# Mutating a nanobody against HPr

The starting design is a 119-residue nanobody (VHH) modelled against a mostly helical surface of the phosphocarrier protein HPr from Bacillota.

Target sequence: MTQRTVTIKTSLDARQAAYFVQTASKFNSEIQVSVEDKKINAKSIMGTIALNMKEGQTATIFADGADEALAVEELAAVLC

Starting design: QVQLAETGGGLVQPGGARTLSCAASESISSMLFIGWYRQAPGKPRELVAEILIGDFILYGDSLKGRFTISRDNAANTVNLQMNNLAPEDTALYYCNAEVAYGRRLYSYWGQGTQVTVSS

Structure prediction before any mutation:
């Protein structure tokens, strides 16, 4: 399991959340994202939208699987 | 390159219904979103409805309840059912989709289909 914490550079609207979810879905790892007290499945569009990621918030990405390191790196790049 | 072809436009009486269809040259299920925009003369283009990846649906603020978007996987089309049409719905209706290649997002537009609601 690998995790990475980033500062969100651009608030995610529904379309940007769709891009985040599509990116997450390319990986075999189980992936979760946490903002404040909420933790959701990064491959879920509804969960990602509900997370309501906004510029300046801190997000933590958790990945567990064979491609966990690349998954965390790529998703961090989407957020910051 | 994604190609989008709209059909179903035409003249409609007030209170009438009409279904628009958008056929895509690539699988709709692989797109970030696909949906409909419209532009009335002298107004900016506005969102009507779209389906995002994961089948999440968004409707334009003023259109909720009268318009329904759906996907037909067998035909590879996205359909817009419009009910209780009014002259204010007169517009050119565009199919729009977005696809990601690597980190770049590409937006594709159809040529549009005209819906005219006679008053």
């Amino acid at each position: 399991m690998t995790q990475r914490t980033v500062t969100i550079k651009t608030s995610l609207d529904a379309r940007q959340a769709a891009y985040f979810v599509q990116t997450a879905s390319k990986f075999n790892s189980e992936i979760q994202v946490s903002v404040e007290d909420k933790k959701i499945n990064a491959k879920s569009i509804m969960g990602t939208i509900a997370l309501n990621m906004k510029e300046g918030q801190t997000a933590t990405i958790f990945a567990d699987g064979a491609d966990e390191a690349l998954a965390v790196e790529e998703l961090a790049a989407v957020l910051c | 390159q994604v190609q989008l072809a709209e059909t179903g436009g035409g003249l409609v009486q007030p209170g009438g219904a009409r279904t628009l269809s958008c056929a895509a040259s690539e699988s709709i299920s692989s797109m970030l979103f696909i949906g409909w925009y419209r532009q009335a003369p002298g107004k900016p283009r506005e969102l009507v409805a779209e389906i995002l990846i994961g089948d999440f649906i968004l409707y334009g603020d003023s259109l909720k309840g009268r318009f329904t978007i759906s996907r037909d996987n067998a035909a590879n089309t996205v359909n817009l059912q419009m009910n209780n049409l009014a002259p204010e719905d007169t517009a050119l209706y565009y199919c729009n989709a977005e696809v990601a290649y690597g980190r770049r997002l590409y937006s594709y537009w159809g040529q549009g289909t005209q819906v005219t609601v006679s008053s």

Nothing here is measured in a lab: every structure and outcome is a computer prediction. Residues are numbered sequentially along each chain, not by an antibody scheme.

All three binding loops take part. In CDR1, S30 hydrogen-bonds through its backbone to target Q22, L32 rests on target Y19 and Q22, and F33 lies against target R15. That arginine also forms a hydrogen bond with the binder's framework Y37 and a salt bridge with its CDR2 residue E50. L52, I53 and F56 of CDR2 add hydrophobic contacts, while CDR3 gathers around target Y19 and reaches target E74.

Each mutant is built from and compared with the current lead, the best design so far.

## A100V

Binder A100, in CDR3, sits against target Y19. Would valine here make binding worse or better?

Result: Worse, by prediction. The mutant has no reliable modelled pose, but a branched side chain may fit poorly beside the tyrosine ring.

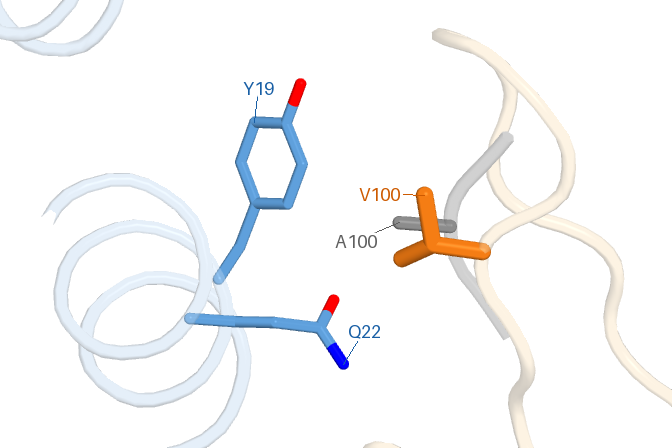
A100V near target Y19 and Q22, with the old side chain gray, the new one orange and target residues blue. Each close-up shows one of several predicted models, with close polar atoms joined by dashes; some don't hold up in repeat predictions, and the text doesn't count them.

## I53G

Binder I53 contacts target A18 and Q22. Will HPr be held less tightly with glycine in its place?

Result: Yes, weaker binding is predicted. The complex cannot be modelled with confidence. Glycine has no side chain, so it probably leaves a gap and loosens CDR2.

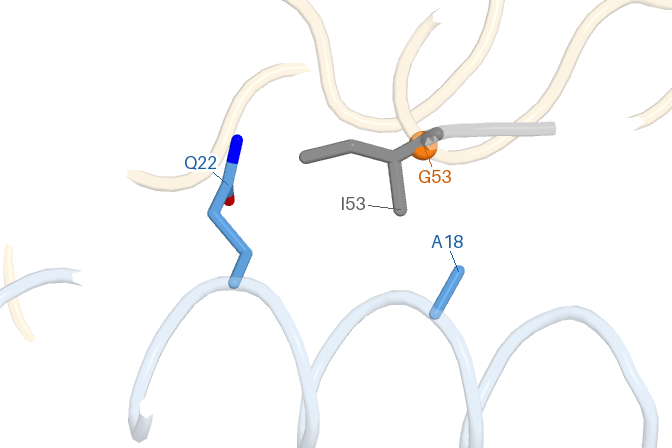
I53G beside target A18 and Q22.

## L52N

Binder L52 rests on target A14. Is an asparagine mutant worth synthesizing for tighter binding?

Result: No, it is expected to bind worse. No dependable pose emerges, though a polar amide is plausibly a poor partner for alanine's methyl group.

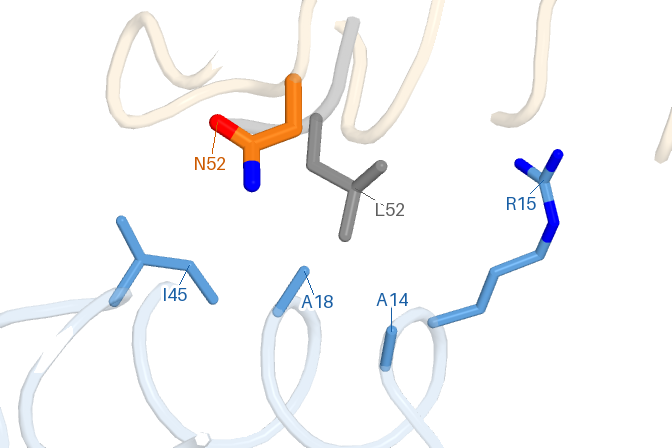
L52N among target A14, R15, A18 and I45.

## L32F+A100G

Binder L32 touches target Y19 and Q22, and binder A100 shares that tyrosine. Would enlarging the first to phenylalanine and shrinking the second to glycine hurt or help?

Result: It hurts predicted binding. The pose is uncertain, and this pair alone cannot show which mutation is responsible.

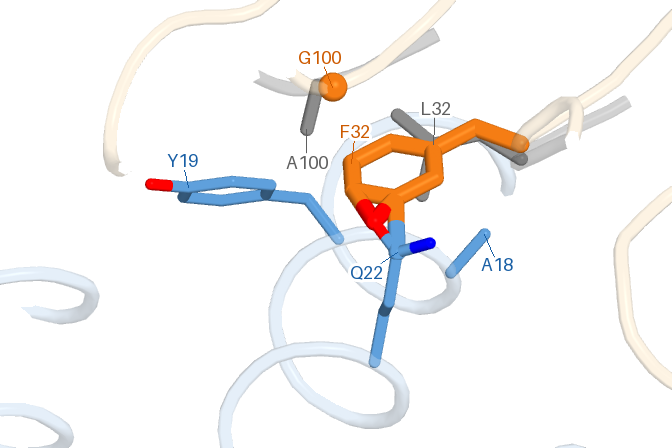
L32F+A100G with target A18, Y19 and Q22.

## F33V+L58I

Binder F33 lies against target R15, while L58 in CDR2 only grazes target A14. Will binding loosen with valine and isoleucine, respectively?

Result: No, it is predicted to tighten, and both mutations enter the current lead. V33 and I58 keep the old contacts. Target R15 loses its hydrogen bond to binder Y37 but gains one to N96 and a salt bridge to E98, and binder L32 now reaches target A18. The smaller valine may let the arginine settle against CDR3, although neither mutation is tested alone.

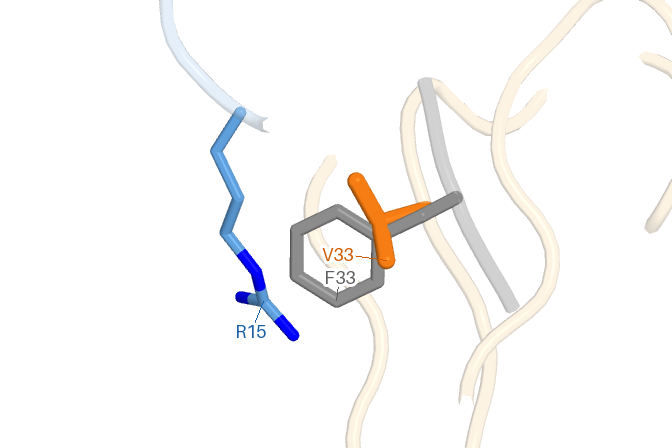
F33V beside target R15.

## E98D

Binder E98 lies along target R15 and pairs with its charge. Is the shorter aspartate worth making for a tighter grip?

Result: Probably not; computed binding looks unchanged, so E98 stays. D98 keeps both the packing and the salt bridge, suggesting that either length can reach.

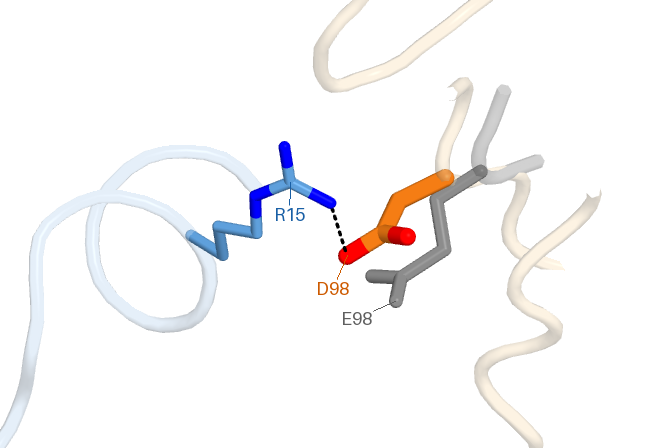
E98D next to target R15.

## A100M

Binder A100 meets target Y19 with just a methyl group. Would a long, flexible methionine bind worse or better?

Result: Far worse, in the prediction. There is no trustworthy pose to inspect, but crowding against the tyrosine is a likely cause.

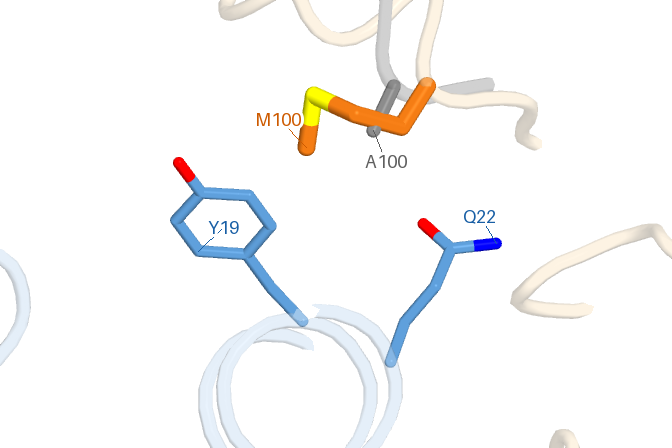
A100M near target Y19 and Q22.

## A100G

Glycine, now on its own, removes the methyl that binder A100 places on target Y19. Will the target be bound less tightly?

Result: Yes, predicted binding weakens, and the binder's placement becomes uncertain. With larger and smaller residues both losing, alanine seems to fill a small space well. Glycine may also make the loop too mobile.

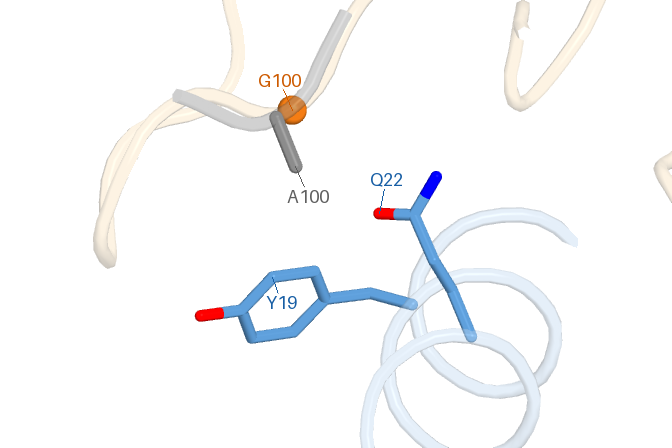
A100G near target Y19 and Q22.

## L105Y

Binder L105, in CDR3, also leans on target Y19. Does a tyrosine here merit synthesis as a tighter binder?

Result: No, it is predicted to bind far worse. No convincing pose is found. A rigid ring with a polar tip may not fit where leucine does.

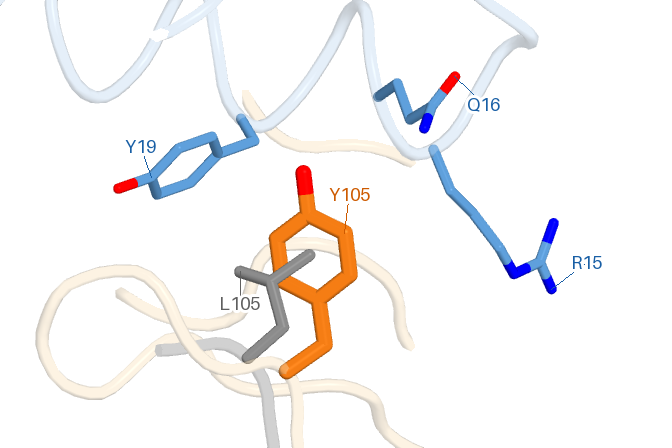
L105Y with target R15, Q16 and Y19.

## F56Y

Binder F56 covers the hydrophobic patch of target I45, M46 and I49. Would tyrosine's added hydroxyl make binding worse or better?

Result: Better, as computed, and Y56 joins the current lead. The ring covers the same residues, so the contacts do not explain the gain.

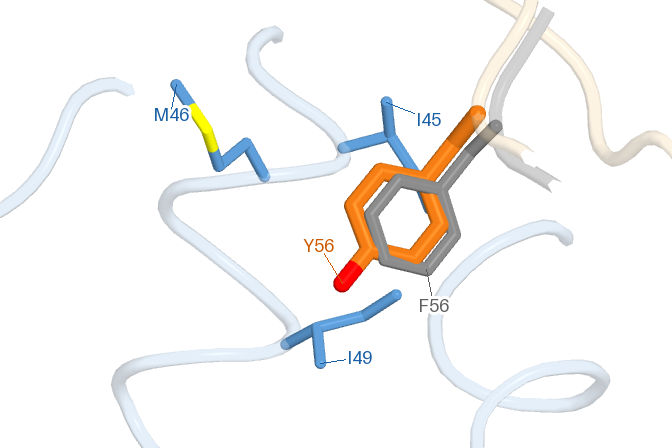
F56Y against target I45, M46 and I49.

## A100V in the current lead

Binder A100 still touches target Y19. With V33, Y56 and I58 in place, will valine weaken binding?

Result: Yes, the prediction is weaker again. This time valine is modelled against target Y19, but it gains no new partner. Its extra bulk presumably makes the fit less comfortable.

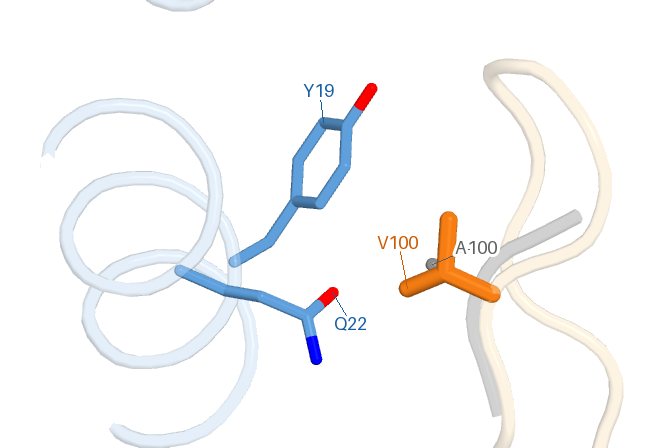
A100V beside target Y19 and Q22.

## N96M

Binder N96, in CDR3, hydrogen-bonds to target R15. If tighter binding is the goal, is methionine worth making?

Result: No, far worse binding is expected. The pose is unresolved. Methionine lacks the amide oxygen that can accept a hydrogen bond from arginine, and its length may crowd the site.

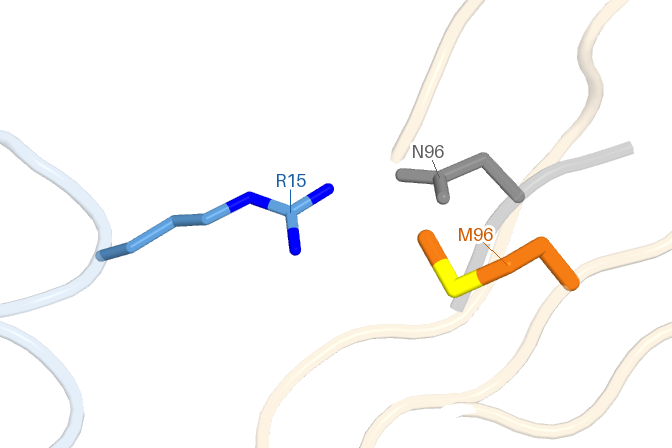
N96M beside target R15.

## Y56L

Binder Y56 spans target I45, M46 and I49. Would leucine, hydrophobic but smaller, do worse or better?

Result: Far worse, by prediction. The mutant cannot be placed reliably. The patch probably needs the broad face of an aromatic ring, which leucine cannot supply.

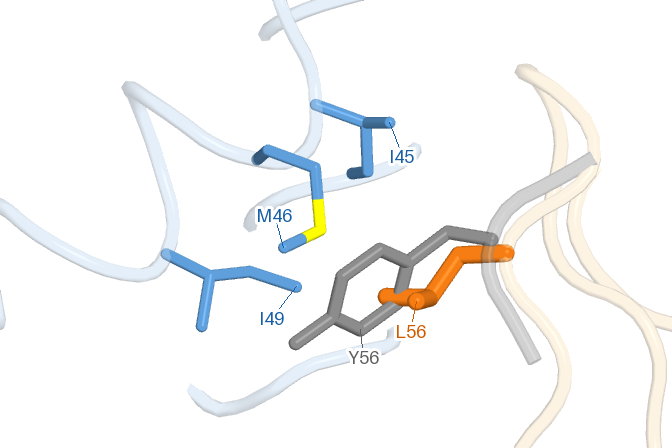
Y56L with target I45, M46 and I49.

## R103A

Binder R103, in CDR3, forms a salt bridge with target E74. Will trimming it to alanine loosen the hold?

Result: Yes, the modelled hold is weaker. A103 merely brushes target Y19, and the lost charge pair is the likely cost.

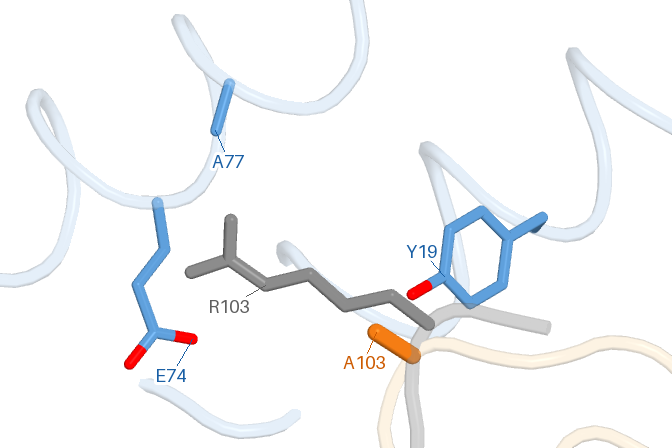
R103A with target Y19, E74 and A77.

## E98N

Binder E98 both presses against target R15 and forms a salt bridge with it. Is neutral asparagine worth synthesizing for higher affinity?

Result: Yes, likely so: predicted binding improves, and N98 is carried forward. It still touches target R15, without the salt bridge. Binder L105 gains contact with that arginine, while binder L52 loses contact with target A18. With binder E50 available to pair with the arginine, a second buried acid may be unnecessary.

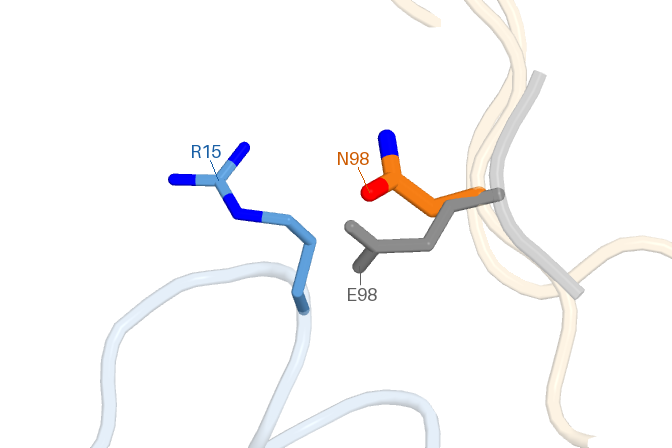
E98N next to target R15.

## G54Q

Binder G54, in CDR2, scarcely reaches target I45. Would giving it a glutamine side chain make binding worse or better?

Result: Far better, in the prediction, and Q54 enters the current lead. It lies against target I45 and hydrogen-bonds to the backbone of target K43 and I45. Binder I53 trades target Q22 for I45, and binder L105 picks up target Q16. The amide probably anchors CDR2 where a target loop runs into a helix.

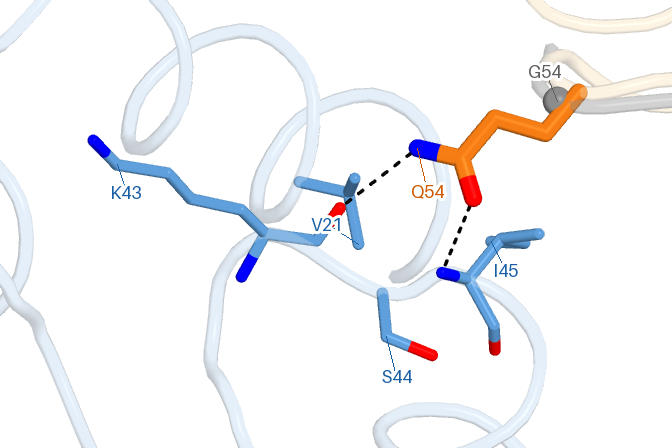
G54Q among target V21, K43, S44 and I45.

## G102L

In the current lead, G102 of CDR3 makes only glancing contact with target Y19. Will HPr be bound less tightly with leucine here?

Result: No, about equally tightly, as computed, and glycine stays. Leucine finds no consistent partner on the target, which may be why it matters so little.

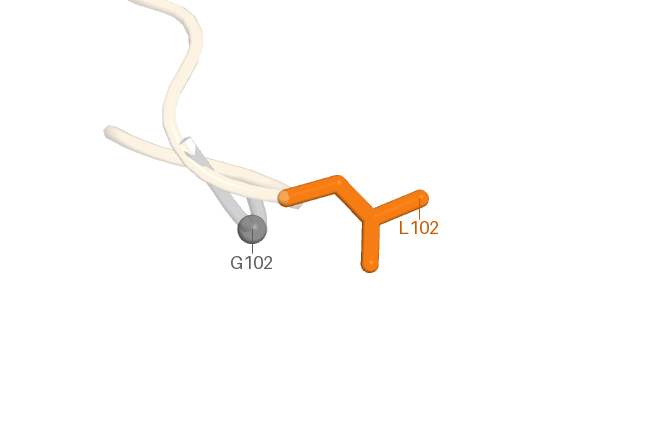
G102L, with no target residue close enough to draw.

## Q54D

Binder Q54 bonds to the backbone of target K43 and I45 and rests on the latter. Is aspartate worth making for tighter binding?

Result: No, it is expected to bind far worse. D54 only skims those residues, and the hydrogen bonds vanish. Aspartate is shorter and cannot donate hydrogen bonds from its charged side chain, either of which could explain the loss.

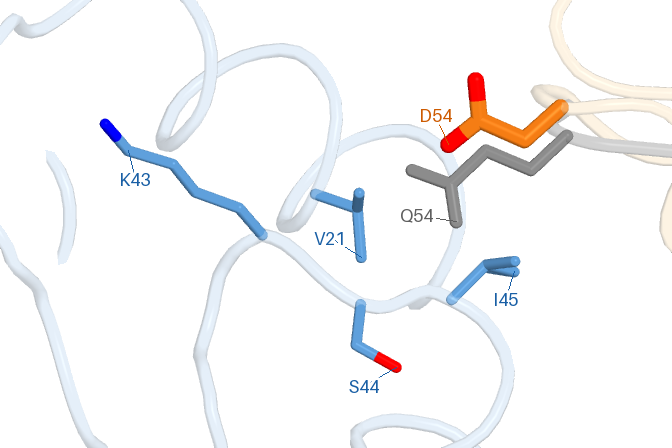
Q54D among target V21, K43, S44 and I45.

## Y56F

Binder Y56 still covers target I45, M46 and I49. Would returning to phenylalanine now be worse or better?

Result: Neither, by prediction, so Y56 stays. Phenylalanine makes the same contacts. The ring appears to be what counts, and the hydroxyl's earlier advantage does not show in this background.

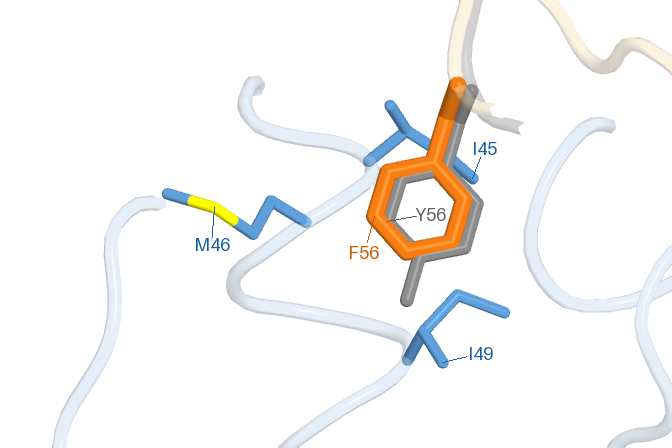
Y56F against target I45, M46 and I49.

## What HPr wants from a binder

The best design is F33V+G54Q+F56Y+L58I+E98N. It has a confidently modelled interface and is predicted to bind far better than the start.

Final design: QVQLAETGGGLVQPGGARTLSCAASESISSMLVIGWYRQAPGKPRELVAEILIQDYIIYGDSLKGRFTISRDNAANTVNLQMNNLAPEDTALYYCNANVAYGRRLYSYWGQGTQVTVSS

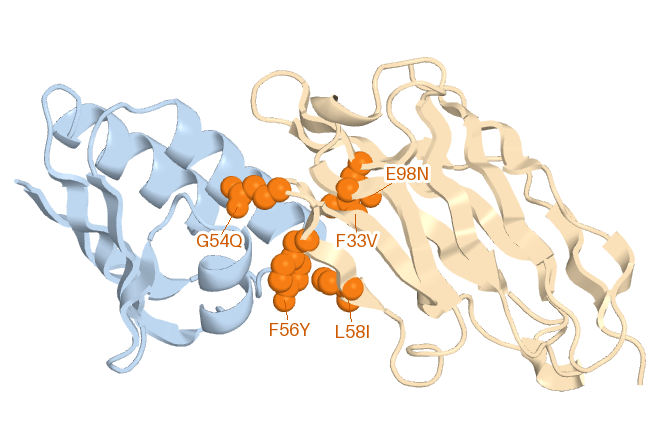
The final complex, with the target pale blue, the binder pale orange and side chains that differ from the start as orange spheres.

In CDR2, the predictions favor an aromatic ring at 56 over target I45, M46 and I49, and glutamine at 54 to bond with the backbone of target K43 and I45. Hydrophobic L52 and I53 complete this surface, together covering target A14, A18, V21 and I45.

Around target R15, they favor a binder that keeps the E50 salt bridge and offers neutral amides at 96 and 98. Valine at 33 also suits, though it is tested only alongside I58.

Around target Y19, they favor alanine at binder position 100 and leucine at 105, with L32 alongside. Binder R103 is preferred to alanine where tested, although its salt bridge is not among the final contacts.

The predictions argue against changing the size of binder A100, putting tyrosine at 105 or methionine at 96, removing the ring at 56, placing aspartate at 54, and giving up the hydrophobic side chains at 52 and 53.